Researcher: The target is a muconolactone isomerase domain-containing protein from the Bacteroidota/Chlorobiota group.

Target sequence: MIIMYEFLADIDLPVPFTEEFLNLVPRQRAQVNKLMHEGVISSYALSIESGKLWINLIAESEEKVSELLNSFPIAPFISYTVHKLTFHNSINLKIPDFSLN

Starting minibinder: SASLEAAEEELRELFEEFARVVERIPFDELDAEEAEEEIAELVNIAGRIYLIYYFGLLDEEDEYLADEEIVEEFKDFQDSYEDSLARLRERLQ

Computed backbone of the complex, before any changes:
Amino acid sequence: MIIMYEFLADIDLPVPFTEEFLNLVPRQRAQVNKLMHEGVISSYALSIESGKLWINLIAESEEKVSELLNSFPIAPFISYTVHKLTFHNSINLKIPDFSLN
Amino acid sequence: SASLEAAEEELRELFEEFARVVERIPFDELDAEEAEEEIAELVNIAGRIYLIYYFGLLDEEDEYLADEEIVEEFKDFQDSYEDSLARLRERLQ
Repeated sequence: MIIMYEFLADIDLPVPFTEEFLNLVPRQRAQVNKLMHEGVISSYALSIESGKLWINLIAESEEKVSELLNSFPIAPFISYTVHKLTFHNSINLKIPDFSLN
Repeated sequence: SASLEAAEEELRELFEEFARVVERIPFDELDAEEAEEEIAELVNIAGRIYLIYYFGLLDEEDEYLADEEIVEEFKDFQDSYEDSLARLRERLQ
């Protein structure tokens, strides 16, 4: 029996950006997309102003999360902390939002 | 959605910033150190553009969520970026 947990990866992006980092961004998005299709990444958020990328992951352990993050194309350029989440509540936005204009 | 609109607005501001920096560069008058500084500035702006575009404006099927105008602006930016870097690199010799 394998119990799965949710984790938050709090990633510091390498500001100021270099050409080496920039050239990896499309591959990094492809890796994130692959993990989303596999149900391993459940969400992500980017703040350019803060230089931060936050990723929610589903895994059996923090060691597995670190293994995944270290396999990222951009891994040599980032630093991160991993937080095991007791719970994660969010808004379910299945209904069109008519108030945003 | 509100998140998509905010990302598109931020991206348009970055396209304008990139264009303003390129417009100010005296490509034929730079020494190597000055050219390296301009490359670093352009690359930093380009990194922000790339992050927003690839993470914010493509869906999980790699389909464009963005306005078709933004996609065309991104392509124009890429052409300008590649041209500008090539010209600046000529000054590094």

All structures and binding outcomes here come from computed predictions rather than measurements.

Does F15I/E60I/D62G disrupt the binder's association with the target?

Modeller: No, association is predicted to improve. In the binder's loop, I60 keeps the backbone hydrogen bond to target N33 and the contact with H37, and adds packing against N33 and M36. Plausibly, a hydrophobic side chain suits that methionine better than glutamate does. Binder positions 15 and 62 make little or no contact. The substitutions share the credit, and this variant becomes the template.

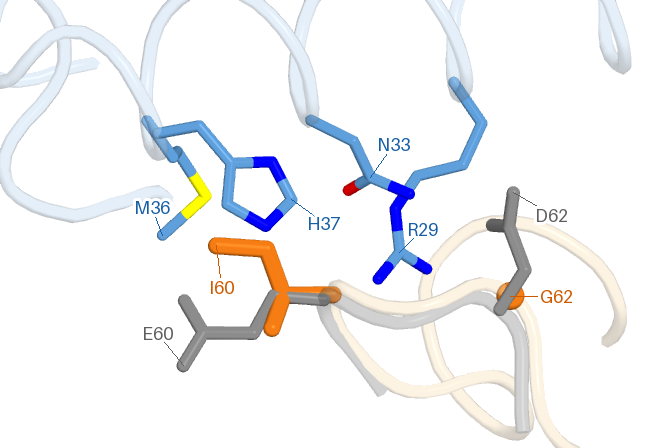
E60I and D62G near target R29, N33, M36 and H37, with old side chains gray, new ones orange and target residues blue. These views use one predicted model apiece and draw its polar contacts as dashes; some don't hold up in repeat predictions, and the text doesn't count them.

Researcher: How does V43T/E61S/Y81F change affinity?

Modeller: It probably leaves it unchanged, so the template stays. Binder T43, shaped much like valine, still rests on target T18 and E19. F81 sits more closely against target L22, while S61 loses the hydrogen bond to target H37 and binder I60 stops packing on target N33. Small gains and losses may cancel.

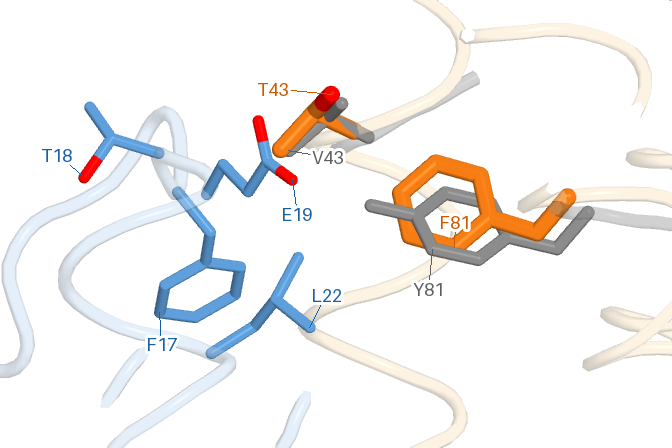
V43T and Y81F with target F17, T18, E19 and L22.

Researcher: By your best estimate, does G47A/Y54F/E61N strengthen, weaken or preserve binding?

Modeller: It strengthens it, by this estimate, and becomes the template. In the binder's second helix, G47 only grazes target F17 and L22, whereas alanine's methyl group packs against both. Alanine also favors a helix more than glycine does. F54 keeps the tyrosine's contacts with target V25, P26 and R29, and N61 still hydrogen-bonds to target H37. The added packing is a plausible explanation, though no variant isolates it.

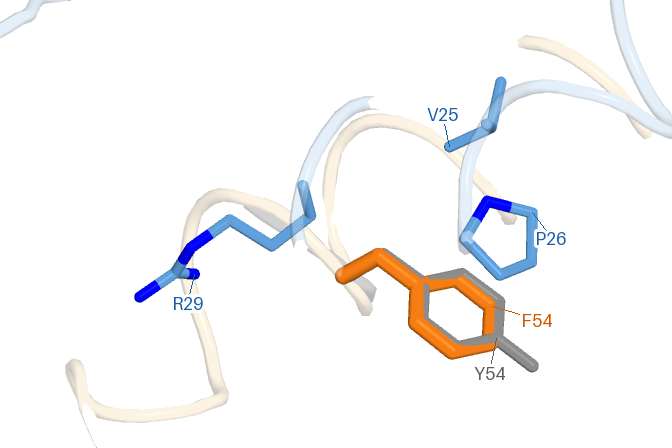
Y54F beside target V25, P26 and R29.

Researcher: Does N44L/A47L/F54E disrupt association?

Modeller: Yes, severely in the prediction, which finds no reliable bound arrangement. Leucine cannot reproduce binder N44's side-chain hydrogen bond to the backbone of target F17. L47 may crowd the space alanine fills, and E54 replaces a ring lying on target V25 and P26 with a charge. Any of these could be responsible, and none is kept.

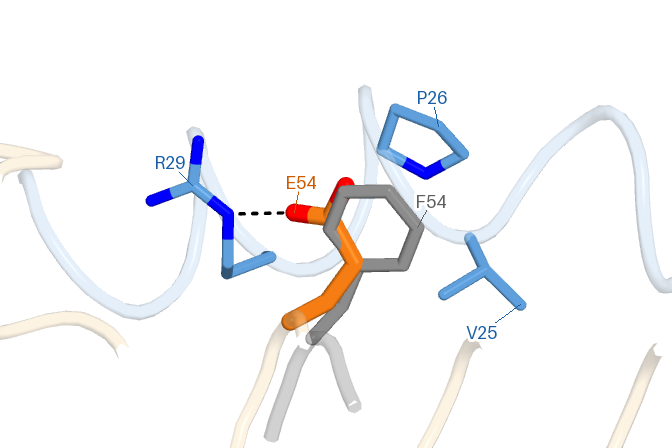
F54E with target V25, P26 and R29.

Researcher: What does A2L/E38A/E82S do to affinity?

Modeller: Probably nothing appreciable. These positions lie one in each of the binder's helices, and none has a lasting contact with the target before or after. The template stays.

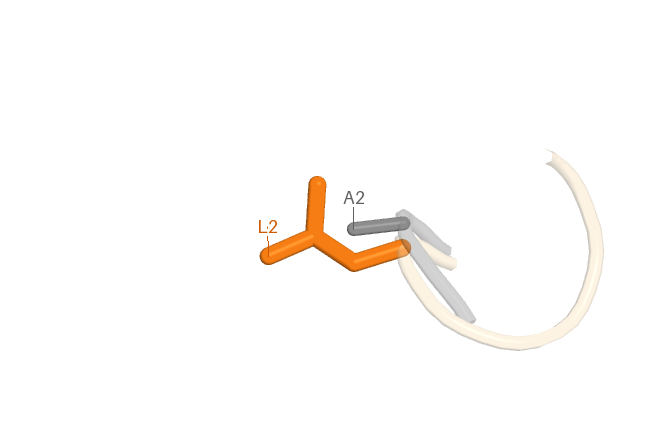
A2L, with no target residue close enough to be drawn.

Researcher: Would you expect Y50H/G56D to strengthen, weaken or preserve binding?

Modeller: I would expect it to weaken binding greatly, so the template stands. Binder Y50 covers target L22, V25 and P26, while the smaller, more polar histidine loses P26. D56 only brushes target R29 and L46, but it may put a charge where there is little room or water for one. The two effects cannot be separated.

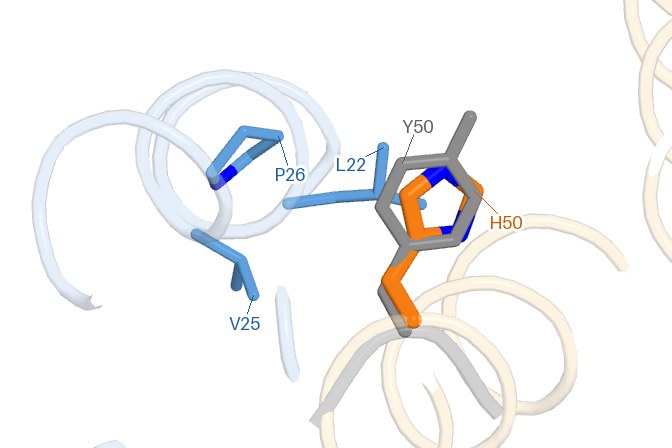
Y50H beside target L22, V25 and P26.

Researcher: Is association disrupted by R12L/L92E?

Modeller: No, it is predicted to be unaffected. One substitution removes a charge from the binder's first helix and the other adds one to its last, but neither site engages the target. Neither is carried forward.

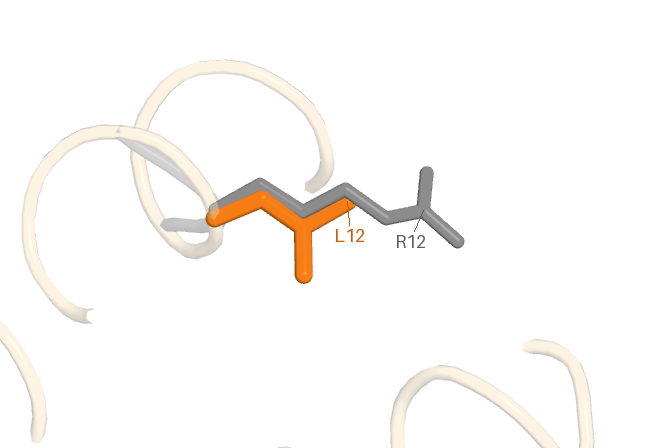
R12L, with no target residue near enough to show.

Researcher: How does R48K/Y64P change affinity?

Modeller: It probably raises it, and this becomes the template. Binder K48 lies against target F17 and I48 as arginine does, presumably through its hydrocarbon stem. P64 makes no steady target contact, though proline could stiffen the binder's loop. Elsewhere, binder Y81 now packs against target L22. The contacts don't clearly explain the gain or show which substitution supplies it.

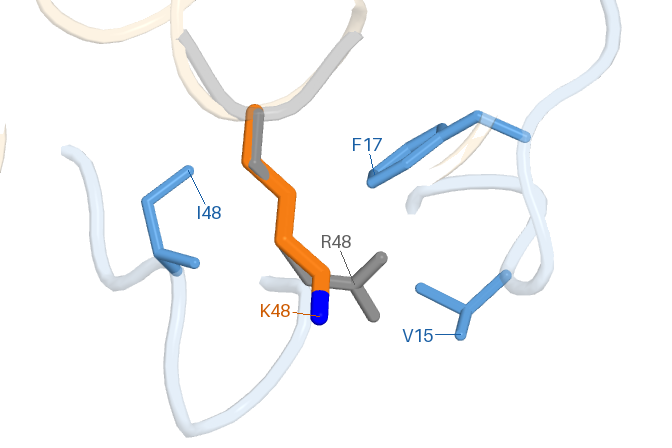
R48K with target V15, F17 and I48.

Researcher: What is your estimate for binding with I52V/L58M/N61D?

Modeller: It is preserved, by this estimate. Binder V52 still reaches target I48, and D61 still hydrogen-bonds to target H37. Binder position 58 bonds to target R29 through the backbone, which methionine supplies as well as leucine. Binder Y81 loses its packing on target L22 at no evident cost. The template is unchanged.

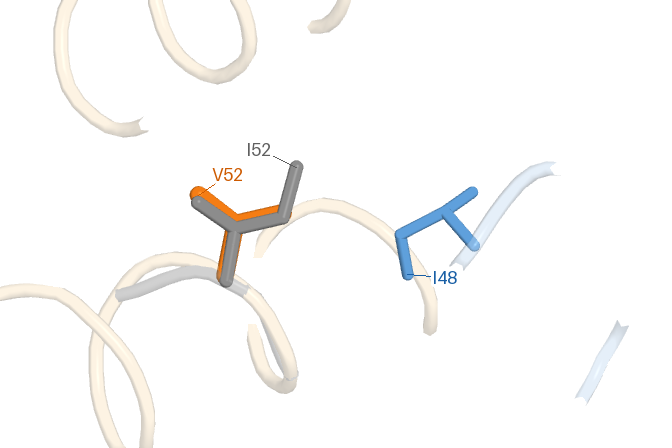
I52V beside target I48.

Researcher: Does L51W/I60S disrupt association?

Modeller: Yes, association is predicted to weaken, so both are dropped. Binder L51 nestles among target F17, F21, V25 and I48. Tryptophan reaches further, to target L13, L46, L53 and I74, but loses F17. S60 hydrogen-bonds to target H37 yet gives up packing on N33 and M36. Binder Y50 also slips off target P26, and binder N61 loses its hydrogen bond. The bulky ring may shift the fit, or the serine may cover too little, so touching more residues need not help.

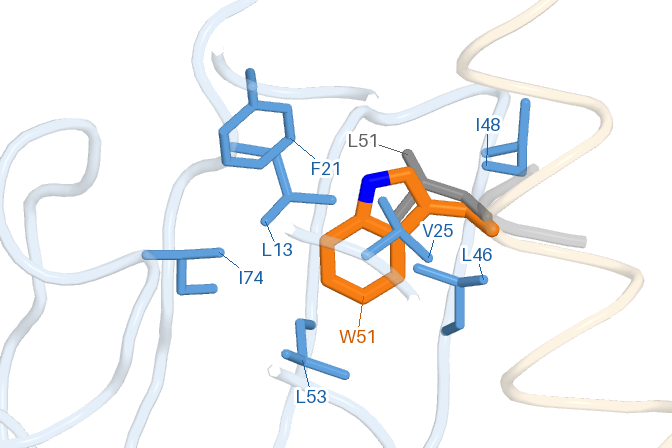
L51W among target L13, F21, V25, L46, I48, L53 and I74.

Researcher: How is affinity affected by E10R/G62E?

Modeller: It probably stays about the same. R10, in the binder's first helix, forms a new salt bridge with target E49, while E62 merely skims target A30 and N33. Binder L51 and F55 also pick up target L46. A salt bridge at the rim competes with water, which may be why it adds little. The template stays.

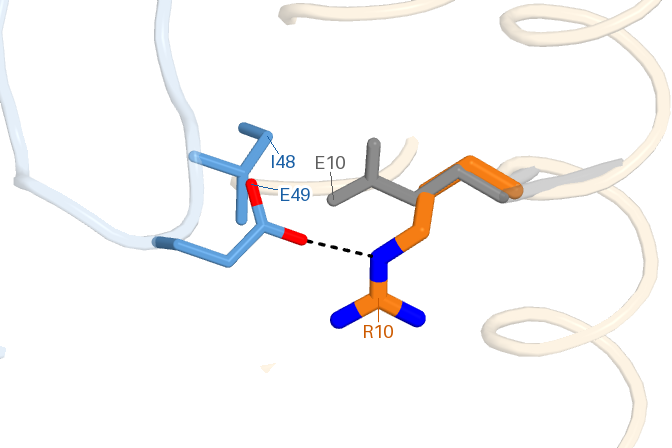
E10R with target I48 and E49.

Researcher: Does K48I/R89K strengthen, weaken or preserve binding, in your estimation?

Modeller: It preserves it, according to the prediction, and the template stays. The binder's new isoleucine meets target F17 and I48 just as lysine does, suggesting that this site uses hydrocarbon surface more than charge. K89, in the binder's third helix, maintains the salt bridge to target E19.

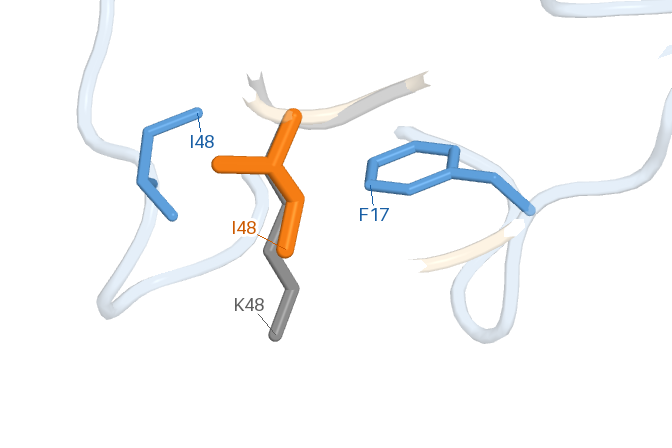
K48I beside target F17 and I48.

Researcher: Does F54K/I60L/N61L disrupt association?

Modeller: Yes, the predicted disruption is large, and the variant is set aside. Binder K54 keeps target V25 but loses P26, and its charge may sit poorly near target R29. Neighboring binder Y50 comes away from target V25 and P26 too. In the binder's loop, L60 and L61 both lose their hold on target H37. The helix and the loop each give up contacts, so no single substitution can be blamed.

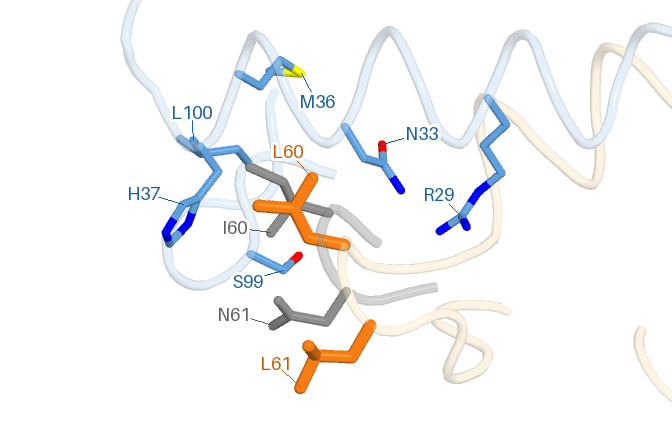
I60L and N61L with target R29, N33, M36, H37, S99 and L100.

Researcher: What happens to affinity with A47I/I52V/R89Y?

Modeller: It probably falls sharply, so the template holds. Binder I47 adds contacts with target T18 and F21, but binder N44 loses both its packing on target P16 and its hydrogen bond to the F17 backbone, and binder K48 leaves F17 as well. That suggests isoleucine wedges the surfaces apart. Binder V52 still touches target I48 and was tolerated earlier. Y89, however, trades the salt bridge with target E19 for a hydrogen bond, which may also contribute.

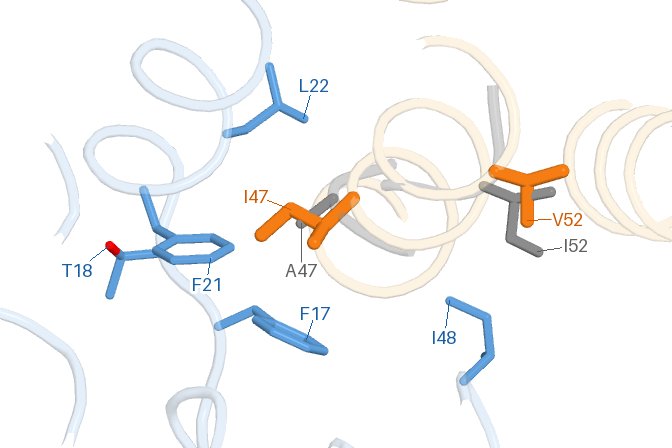
A47I and I52V with target F17, T18, F21, L22 and I48.

Researcher: Could you estimate whether I52L/L58I strengthens, weakens or preserves binding?

Modeller: It preserves it, by this estimate. Binder L52 makes only glancing contact with target I48, so close packing there seems dispensable. I58 keeps the backbone hydrogen bond to target R29, and binder D59 gains one to target N33. The template stays.

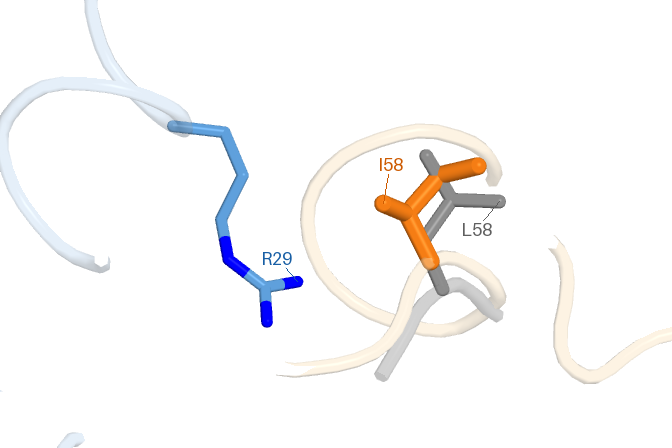
L58I beside target R29.

Researcher: Does L51E/L85R/R89K disrupt association?

Modeller: Yes, drastically in the prediction, with no dependable placement of the binder. Glutamate would bury a charge where binder L51 meets the hydrophobic target residues F17, F21, V25 and I48. That is the likeliest cause, since K89 was tolerated before and binder L85 hardly contacts target E19, although R85 could disturb the binder's own fold. Nothing is kept.

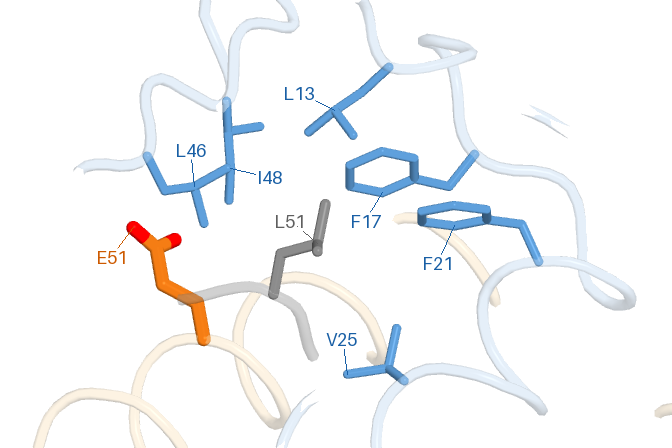
L51E among target L13, F17, F21, V25, L46 and I48.

Researcher: How does L51K/F54W/F55D change affinity?

Modeller: It probably lowers it greatly, and no convincing complex is predicted, so the template stays. Binder position 51 again receives a charge, this time positive. Aspartate replaces binder F55, whose ring lies against target V25, Q28, R29 and Y44. Stripping water from these charges would likely be costly. The effect of W54 cannot be judged in this company.

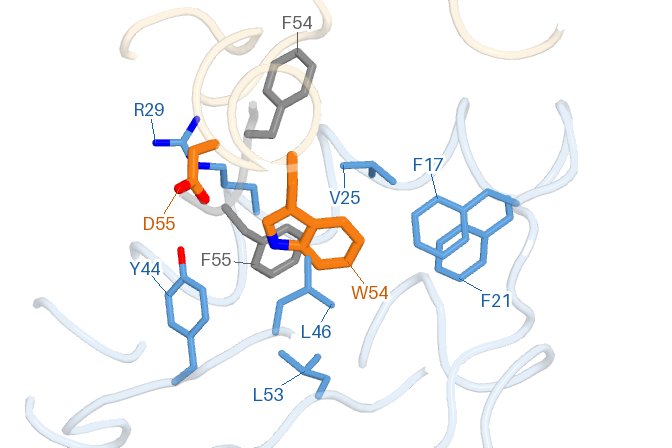
F54W and F55D with target F17, F21, V25, R29, Y44, L46 and L53.

Researcher: And your best estimate for binding with K48W/Y50I/F55S?

Modeller: It is much weaker, by this estimate, and the variant is not kept. Binder S55 retains the backbone hydrogen bonds to target R29 and Y44 but none of the ring's packing. I50 loses target P26, and W48 contacts target I48 and E49 while losing F17. Binder N44 also lets go of target P16 and F17. Backbone bonds alone apparently cannot make up for these combined losses.

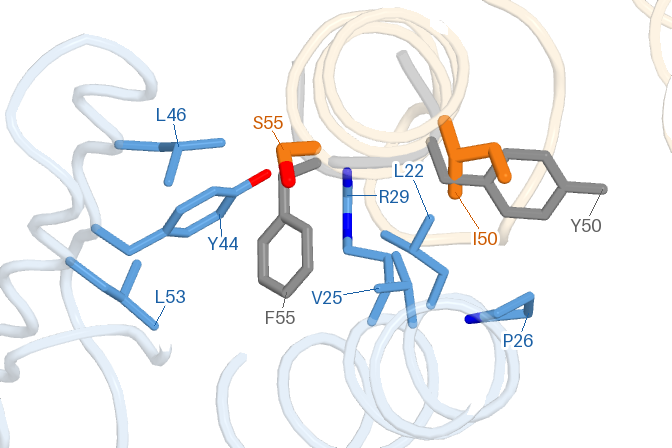
F55S and Y50I with target L22, V25, P26, R29, Y44, L46 and L53.

Researcher: Which design comes out best overall?

Modeller: The template carrying F15I/G47A/R48K/Y54F/E60I/E61N/D62G/Y64P. It is predicted to bind far better than the starting design, with a confidently modelled interface.

Final sequence: SASLEAAEEELRELIEEFARVVERIPFDELDAEEAEEEIAELVNIAAKIYLIYFFGLLDINGEPLADEEIVEEFKDFQDSYEDSLARLRERLQ

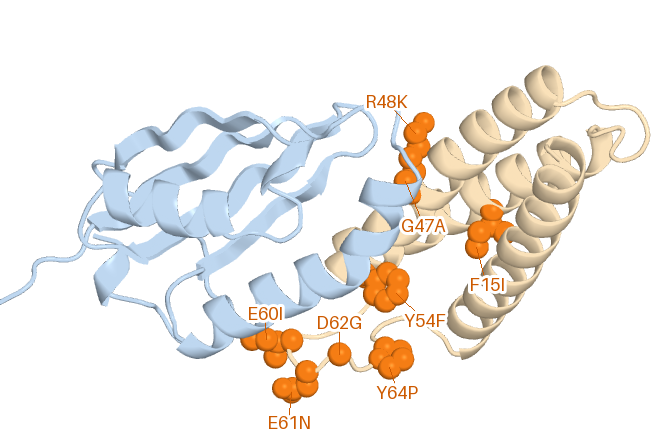
The whole final complex, with the target pale blue, the binder pale orange and side chains that differ from the start shown as orange spheres.

Researcher: What does this target want from a binder?

Modeller: The predictions favor a closely fitted hydrophobic face on the binder's second helix, though each preference is inferred from substitutions made in groups. That means leucine at 51 against target F17, F21, V25 and I48, aromatic rings at 50 and 54 over target V25 and P26, and phenylalanine at 55 against target V25, Q28, R29 and Y44. A small alanine at 47 fits against target F17 and L22, leaving binder N44 free to bond to the target's backbone.

In the binder's loop, they favor isoleucine at 60 against target N33, M36 and H37, with the backbone at 58 and 59 bonding to target R29. Binder positions 48, 52 and 58 accept several side chains with hydrocarbon surface, and either arginine or lysine at 89 pairs with target E19.

They disfavor variants that put charges at binder positions 51, 54 or 55, add bulk at 47 or 51, or shrink the rings at 50 or 55. Extra contacts offer little predicted benefit when they sit at the rim or displace the existing fit.